Changing a nanobody against L-fuculose phosphate aldolase, one side chain at a time

The surface this nanobody covers is a short helix on L-fuculose phosphate aldolase from Pseudomonadota, together with a nearby strand and loops. The helix presents mostly hydrophobic side chains, with charged residues at either end, while the neighboring stretch is rich in histidine. Every structure and binding effect described here is a model's prediction, and none is an experimental finding.

Target sequence: MSVHDETRLREQIATLGQSLFDRGLTMGSSGNISVRTEDGGWLMTPTNACLGRLDPARISRLDRNGHWQDGDKPTKEHFLHMAMYAERPRSEAIVHLHSTHSVAVSCLPGIDPYDCIPHSPPTT

Starting nanobody sequence: DVQLVESGGGLVQPGGSLRLSCAASESISGIKFLAWYRQGPGEQRELVAVILRSGGPYYADSVKGRFTISRDNAKNMVYLLMSNLRPEDTAVYYCNRLDAGPWGQGTQVTVSS

Structure prediction before any mutation:
């Protein structure tokens, strides 16, 4: 995976996180996002990260076996993302949100701040 | 929406075991992701285990090796077998689907000597 592609994905994750936060779809440190990388690994939001204040440089990188390689420690819910990718092998990104009232997970073919945002209770 | 009702909680000593049950109001055979969550005193709700329709379980690091999630589609039940329980496992436990649905009332598990 090229450094240019990884940098682009890190910035897209941060932009999507900010968009979700600005729309009130997440708050505090709840919620997490992952994106599959070309080398078969993942970029993933860190444990205790606020989606509205993600630092692209600190986003977690996992290898193809799911082992943490750099960035901050991955979300405690990394196993959920692994389960979702196992069930949906063609997914390129996962957005996980939850609130006091409901749980939402979106499996996406890619990441785009304007096209990747859920509009209703997600189904999978 | 399917309704999920948790039961089986109680008071147990450290090192003990407990089996939680989750009864669904309709068929779960088509539900791809079923999960157990827990919420300790003053804490945020956290995901502890997920089971796929295919039966593949996934666990949070804090419970891996001690908890077992399973599903019985014929009985419309999800289970969480908890062993080697610790005081930090004390929480209200909730069953839910990952893709929709409101929270149930949960079932209290208290691990204390």
């Amino acid at each position: 995976m090229s450094v240019h592609d990884e940098t682009r994905l890190r910035e897209q994750i941060a932009t999507l996180g900010q968009s979700l936060f600005d729309r009130g779809l997440t708050m505090g440190s709840s919620g997490n996002i992952s994106v599959r990388t070309e080398d078969g690994g993942w970029l993933m939001t860190p444990t205790n990260a606020c989606l509205g204040r993600l630092d692209p440089a600190r986003i977690s990188r996992l290898d193809r076996n799911g082992h943490w390689q750099d960035g901050d420690k991955p979300t405690k819910e990394h196993f959920l993302h692994m389960a979702m990718y196992a069930e949906r092998p063609r997914s390129e990104a996962i957005v996980h949100l939850h609130s006091t009232h409901s749980v939402a997970v979106s499996c996406l073919p890619g990441i785009d701040p304007y096209d990747c945002i859920p509009h209703s209770p997600p189904t999978t | 929406d399917v309704q999920l009702v948790e039961s089986g909680g109680g008071l147990v000593q450290p090192g003990g075991s407990l089996r939680l049950s989750c009864a669904a109001s309709e068929s779960i055979s088509g539900i791809k992701f079923l999960a157990w969550y827990r919420q300790g005193p003053g804490e945020q709700r956290e995901l502890v285990a997920v089971i796929l329709r295919s039966g593949g379980p996934y666990y949070a690091d804090s419970v891996k090796g001690r908890f077992t999630i399973s599903r019985d589609n014929a009985k419309n039940m999800v289970y969480l077998l908890m062993s080697n329980l610790r005081p930090e496992d004390t929480a209200v436990y909730y069953c839910n689907r990952l893709d929709a649905g409101p929270w149930g009332q949960g079932t209290q598990v208290t691990v204390s000597s």

Numbering runs sequentially along each chain and follows no antibody scheme. At the start, the binder's Phe33, Leu47, Leu52, Tyr58, Ala60 and Leu98 lie against the target's helix, while its Tyr37 and Trp103 meet the stretch from the target's Ser99 to Val103. Each step makes one swap in the parent sequence, meaning the best design so far, and is compared with it.

We begin with Pro102 to Ala in the binder's CDR3, where the proline only grazes the target's His101. Binding after this swap is predicted to be about the same, so the parent stays. Alanine brushes the target's His101 and Ser102. Elsewhere, the binder's Tyr37, Gln44 and Leu47 backbone gain hydrogen bonds, while its Tyr58 loses the target's Met82 and its Leu98 loses Leu80. These gains and losses may cancel.

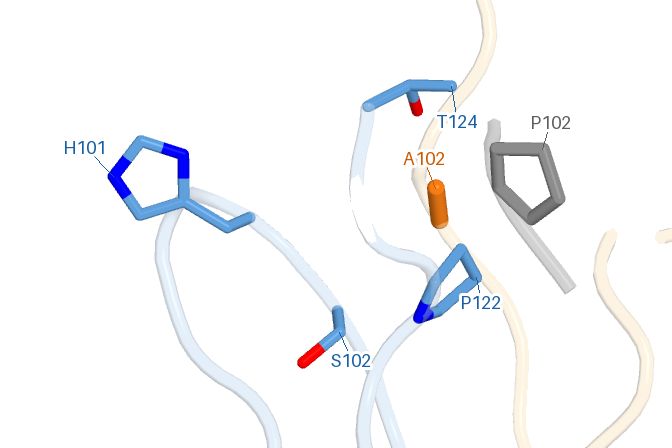
Pro102 to Ala near the target's His101 and Ser102, with the old side chain in gray, the new one in orange and target residues in blue. Throughout, dashed lines are the polar contacts of just the one model drawn; the text goes by what most predictions agree on, which may be fewer bonds.

Next comes Val50 to Tyr in CDR2. The valine lightly touches the target's Phe79, Leu80 and Ala83. Taken alone, this variant is expected to bind far less tightly than the parent and is set aside. The model cannot place it reliably on the target, so there are no new contacts to read. A large ring probably does not fit so close to the helix.

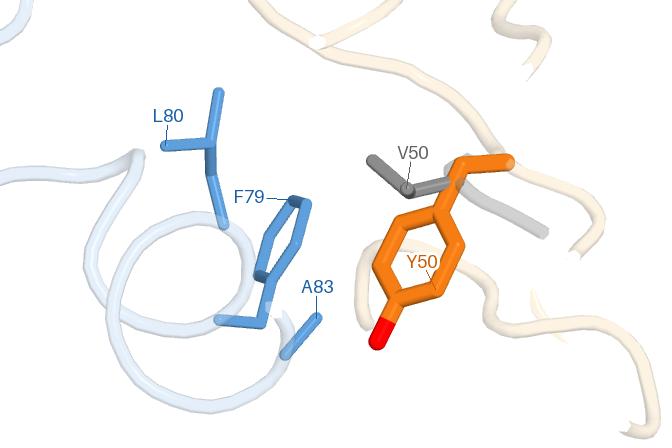
Val50 to Tyr with the target's Phe79, Leu80 and Ala83.

Tyr58 to Asp replaces a CDR2 ring that rests on the target's Phe79, Met82 and Ala83. The prediction flags it as probably indistinguishable from the parent, which is retained. Aspartate keeps only Phe79, but the binder's Tyr37 gains a hydrogen bond to the target's His96 and settles against His96 and His98. That may make up for the lost ring.

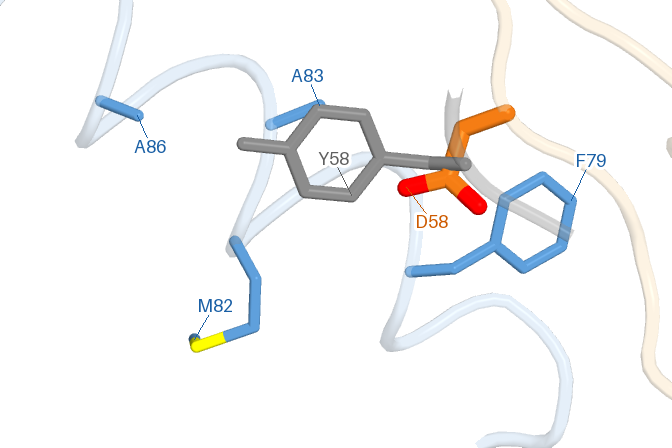
Tyr58 to Asp with the target's Phe79, Met82 and Ala83.

Ala100 to Gly removes a CDR3 methyl group from a residue that skims the target's Val103 and Pro122. Predicted binding is essentially unchanged, and the alanine stays. Glycine makes a backbone-to-backbone hydrogen bond with Val103, and the binder's Tyr37 again engages the target's His96 and His98, while its Tyr58 loses Met82. New hydrogen bonds need not bring a net gain, since polar groups give up water to form them.

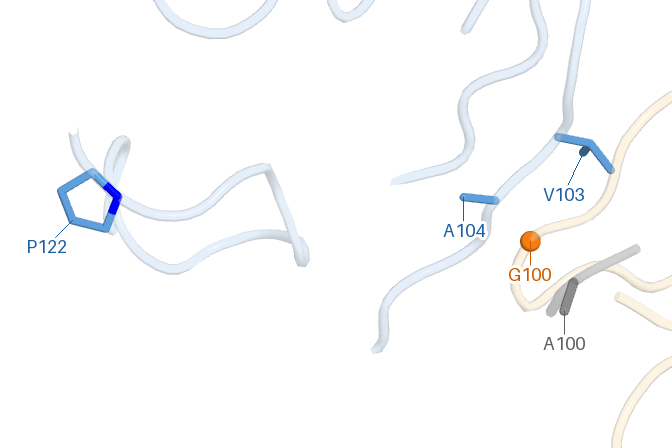
Ala100 to Gly with the target's Val103, Ala104 and Pro122.

Leu98 to Ile alters a CDR3 side chain that sits against the target's Leu80. This variant is expected to bind more tightly, and it becomes the parent sequence. Isoleucine keeps the Leu80 contact, while the binder's Trp103 loses its hydrogen bond to the backbone of the target's Ser99. The contacts do not explain the gain, though isoleucine branches closer to the backbone and may steady the loop.

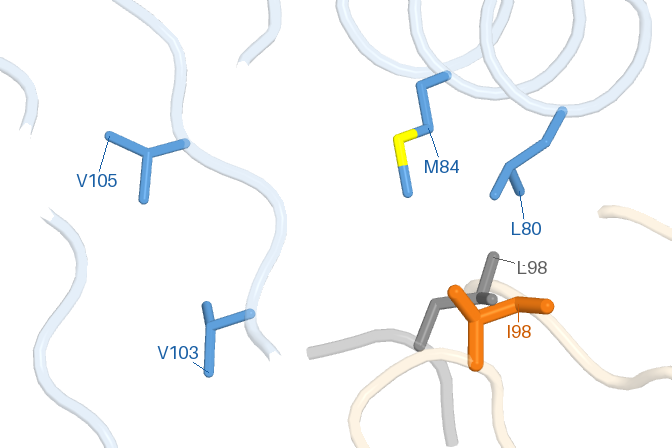
Leu98 to Ile with the target's Leu80, Met84 and Val103.

Gly101 to Glu adds a charged side chain to CDR3, where the glycine just reaches the target's His101. The model flags it as probably tighter than the parent, and Glu101 is carried forward with Ile98. The binder shifts on the target. Glutamate only brushes the target's Thr100, but the binder's Asp99 gains a hydrogen bond to His96. The benefit therefore seems indirect, arising from how the loop now sits.

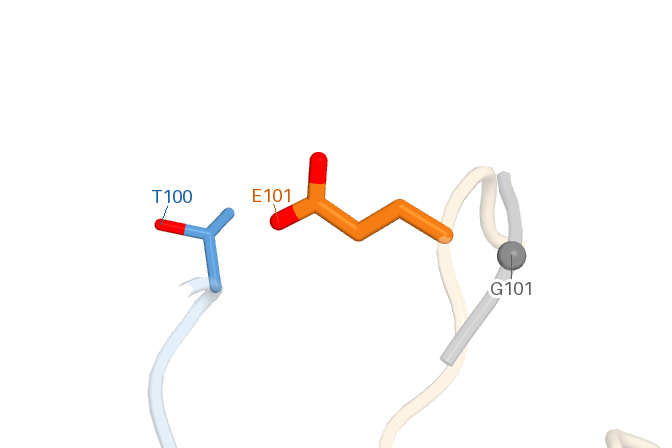
Gly101 to Glu with the target's Thr100.

Lys32 to Met removes a positive charge from CDR1. The lysine lies against the target's Glu87 and close to the like charge of Arg88. Binding after the swap is predicted to be weaker, so lysine stays. Methionine still touches Glu87 and removes the apparent repulsion. Perhaps attraction to Glu87 matters more than that repulsion, so check all of a charge's neighbors before calling it a liability.

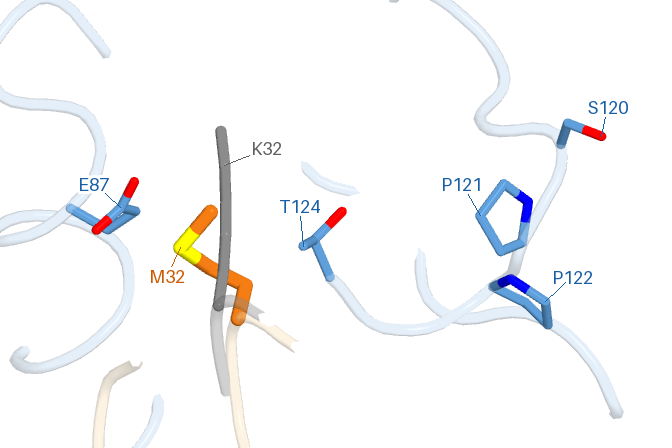
Lys32 to Met with the target's Glu87, Pro121 and Pro122.

Asp99 to Pro changes the CDR3 residue that hydrogen bonds to the target's His96. On its own, this variant is expected to bind less tightly than the parent, and it is dropped. Proline only grazes the target's Val103, and the binder's Ile98 comes off Leu80, although its Arg53 gains a salt bridge with Glu87. The missing hydrogen bond and a constrained backbone could both contribute.

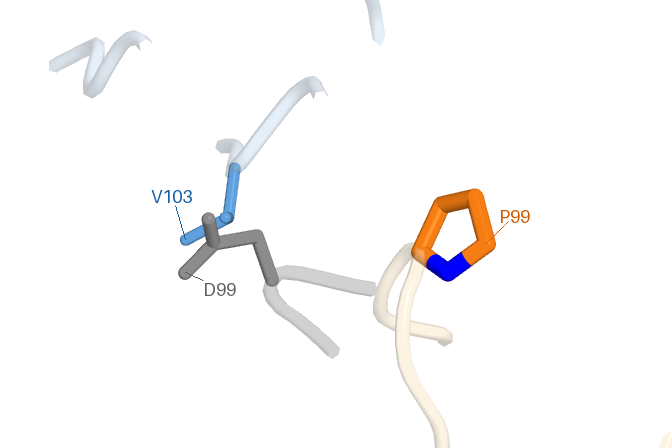
Asp99 to Pro near the target's Val103, with the old binder laid onto the new pose.

Tyr58 to Phe takes the hydroxyl off the ring that covers the target's Phe79, Met82 and Ala83. Its predicted binding is hard to tell from the parent's, so tyrosine remains. Phenylalanine covers the same residues, which suggests that the hydroxyl adds little.

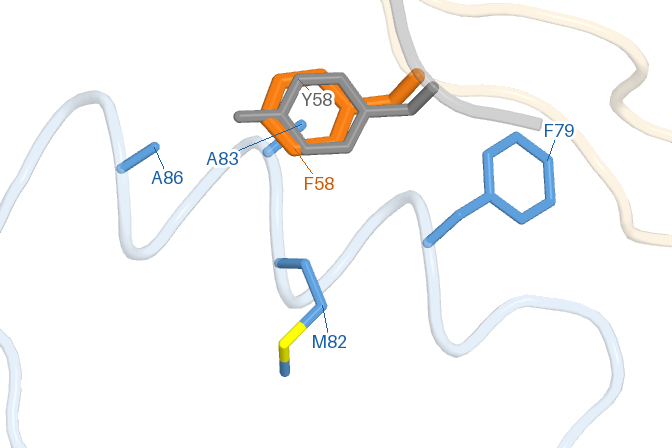
Tyr58 to Phe with the target's Phe79, Met82 and Ala83.

Leu52 to Trp enlarges a CDR2 side chain that rests on the target's Ala83. Binding is predicted to be far weaker, and the swap is rejected. No trustworthy arrangement of the complex emerges. Alanine is small, so the helix backbone lies just beneath this contact and probably leaves no room for tryptophan.

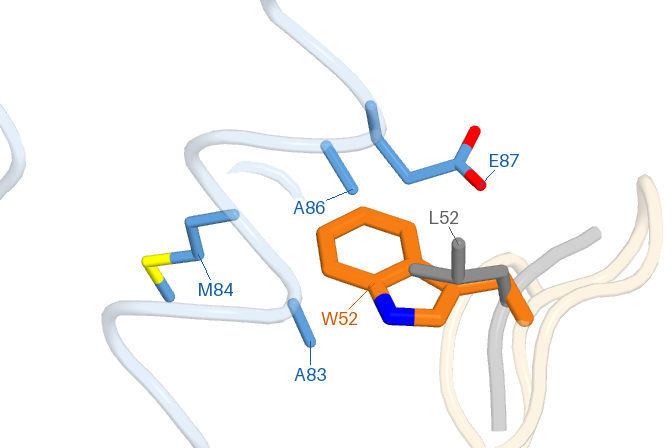
Leu52 to Trp with the target's Ala83, Met84, Ala86 and Glu87.

Leu52 to Phe puts a smaller aromatic in place of the same leucine, over the target's Ala83. This variant is also expected to bind far less tightly, leaving the parent unchanged. Again the model finds no dependable placement, so even a single rigid ring appears too bulky here.

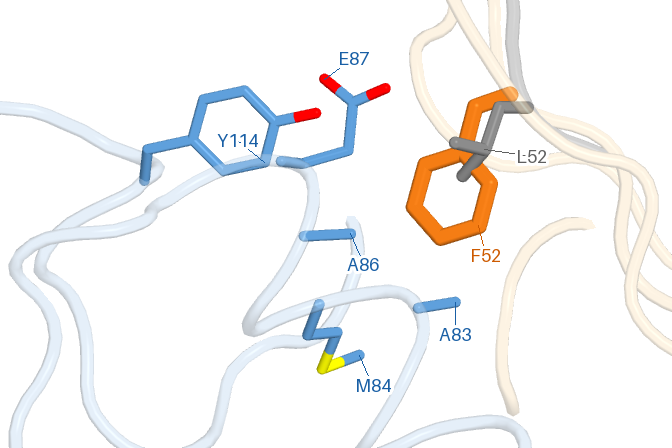
Leu52 to Phe with the target's Ala83, Ala86 and Glu87.

Gly30 to Pro stiffens CDR1 at a position with no consistent target contact. The prediction puts it about level with the parent, and glycine is kept. Proline makes no lasting contact either, so the loop seems to tolerate the restriction without profiting from it.

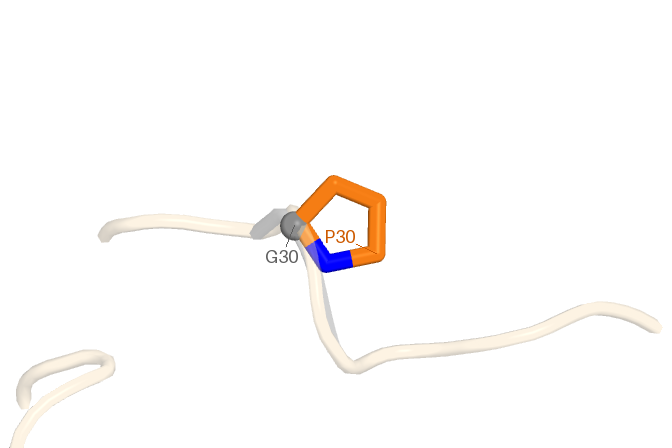
Gly30 to Pro, with no target residue near enough to draw.

Asp99 to Gly strips away the side chain that hydrogen bonds to the target's His96. Predicted binding is weaker, so aspartate stays. Glycine makes only glancing contact with the target's Ser102, Val103 and Thr123. Flexible glycine and rigid proline both fall short here, which points to their shared loss of the His96 bond as the likely cause.

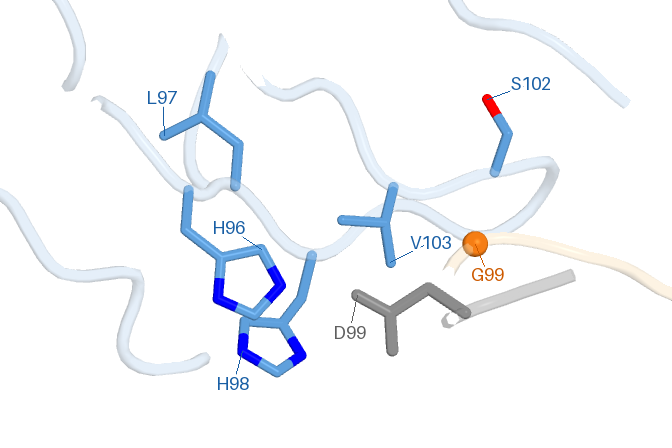
Asp99 to Gly with the target's His96, His98, Ser102 and Val103.

Arg53 to Pro changes a CDR2 residue that has no regular partner on the target. Taken alone, the variant is expected to bind less tightly and is not kept. Proline has no regular partner either. The binder's Lys32 gains a salt bridge with the target's Glu87 and moves clear of Arg88, but its Leu52 loses Ala83. Proline may bend the loop enough to pull its neighbor off the helix.

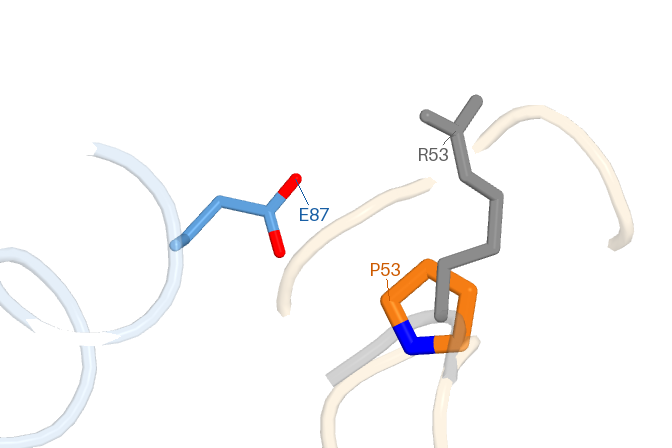
Arg53 to Pro with the target's Glu87.

Phe33 to Glu puts a charge in CDR1 where a ring now lies across the target's Ala83, Met84 and Glu87. The model flags it as probably no different from the parent, which stands. Glutamate forms a salt bridge with the target's Arg88. The binder's Val50 also settles on Ala83, and its Arg53 and Ser54 reach Glu87 through a salt bridge and a hydrogen bond, respectively. These contacts seem to repay the lost packing and no more.

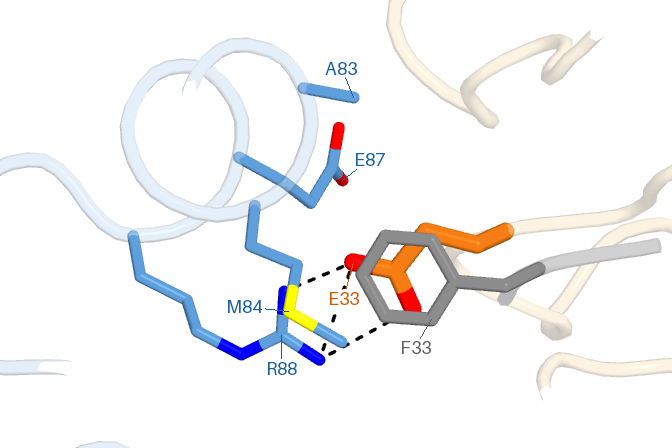
Phe33 to Glu with the target's Ala83, Met84, Glu87 and Arg88.

Leu52 to Thr shortens the side chain resting on the target's Ala83 and gives it a hydroxyl. Binding after this swap is predicted to be stronger, and Thr52 joins Ile98 and Glu101 in the parent sequence. Threonine touches both Ala83 and Glu87. A compact, partly polar residue plausibly suits this border between hydrophobic and charged surface, and a shortage of space would also explain the aromatic results.

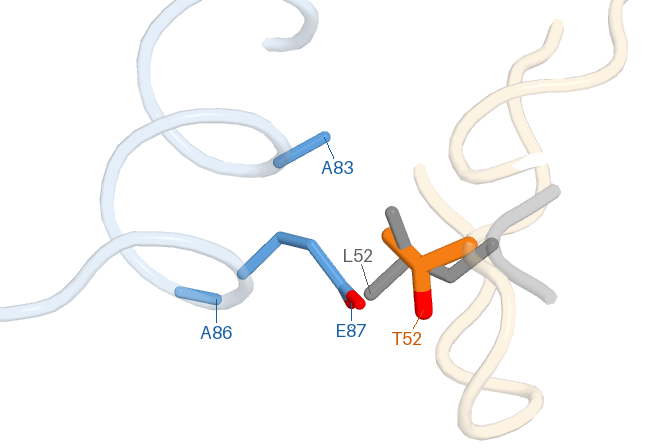
Leu52 to Thr with the target's Ala83, Ala86 and Glu87.

Tyr58 to Met trades the ring over the target's Phe79, Met82 and Ala83 for a flexible chain. This variant is expected to bind far less tightly than the parent and is discarded. Methionine reaches the same residues, while the binder's Asp99 ends up near the like charge of the target's Glu77. That repulsion may contribute, but the contacts hardly explain so large a drop.

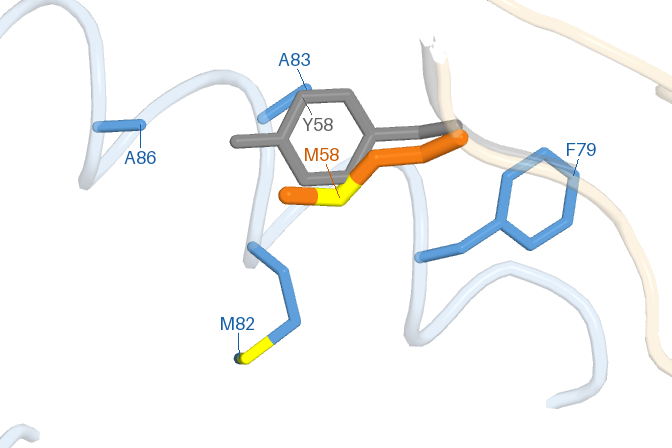
Tyr58 to Met with the target's Phe79, Met82 and Ala83.

Val50 to Phe enlarges a CDR2 residue that now sits against the target's Phe79. The prediction marks it as probably far looser than the parent, so valine stays. As with tyrosine here, the model settles on no reliable complex. Since phenylalanine has no hydroxyl, the bulk of the ring is the likely problem in both.

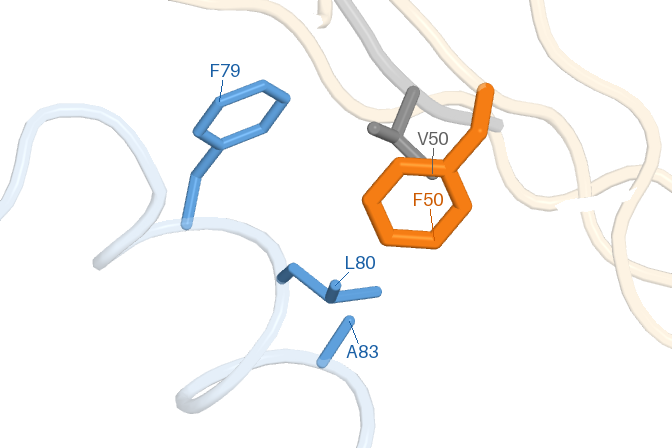
Val50 to Phe with the target's Phe79, Leu80 and Ala83.

Tyr58 to Ile puts a branched side chain in place of the ring on the target's Phe79, Met82 and Ala83. Binding is predicted to be far weaker, and the parent is kept. The variant cannot be positioned with any certainty. Hydrophobicity alone appears insufficient here, yet a ring is not strictly required, because aspartate held level in an earlier parent. Shape may matter, with the flat ends of tyrosine, phenylalanine and aspartate fitting better than methionine or isoleucine.

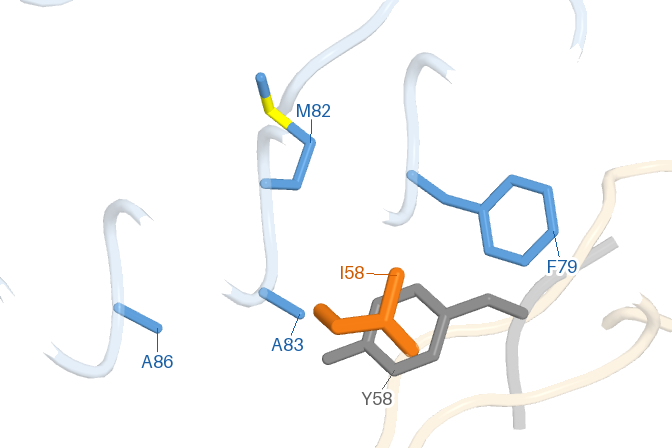
Tyr58 to Ile with the target's Phe79, Met82 and Ala83.

The best design overall carries Leu52 to Thr, Leu98 to Ile and Gly101 to Glu. It is predicted to bind far better than the starting nanobody, and the model is confident about its interface.

Final nanobody sequence: DVQLVESGGGLVQPGGSLRLSCAASESISGIKFLAWYRQGPGEQRELVAVITRSGGPYYADSVKGRFTISRDNAKNMVYLLMSNLRPEDTAVYYCNRIDAEPWGQGTQVTVSS

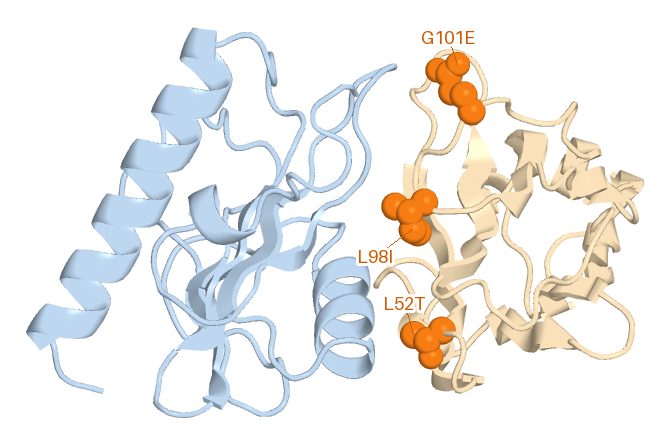
The whole final complex, with the target in pale blue, the binder in pale orange and the side chains that differ from the start as orange spheres.

For this target, the predictions favor a close fit along the helix. The target's Phe79 is met by the binder's Leu47, Val50, Tyr58 and Ala60, its Leu80 by Leu47 and Ile98, and its Ala83 by Phe33, Thr52 and Tyr58. The favored binder residues are a small valine at 50, a compact threonine at 52, isoleucine at 98, and tyrosine or phenylalanine at 58, where aspartate is tolerated in the starting design. Position 33 accepts either a ring against the helix or a glutamate paired with the target's Arg88.

Around that core, the predictions favor polar residues in the binder: Asp99 to bond with the target's His96, Glu101 for its apparent effect on how the binder sits, and Lys32 near the target's Glu87 despite the neighboring Arg88. The binder's Asp61 also hydrogen bonds to the target's His78, though no swap tests it. The predictions weigh most heavily against aromatic rings at binder positions 50 and 52 and methionine or isoleucine at 58, and they also disfavor methionine at 32, proline at 53, and proline or glycine at 99.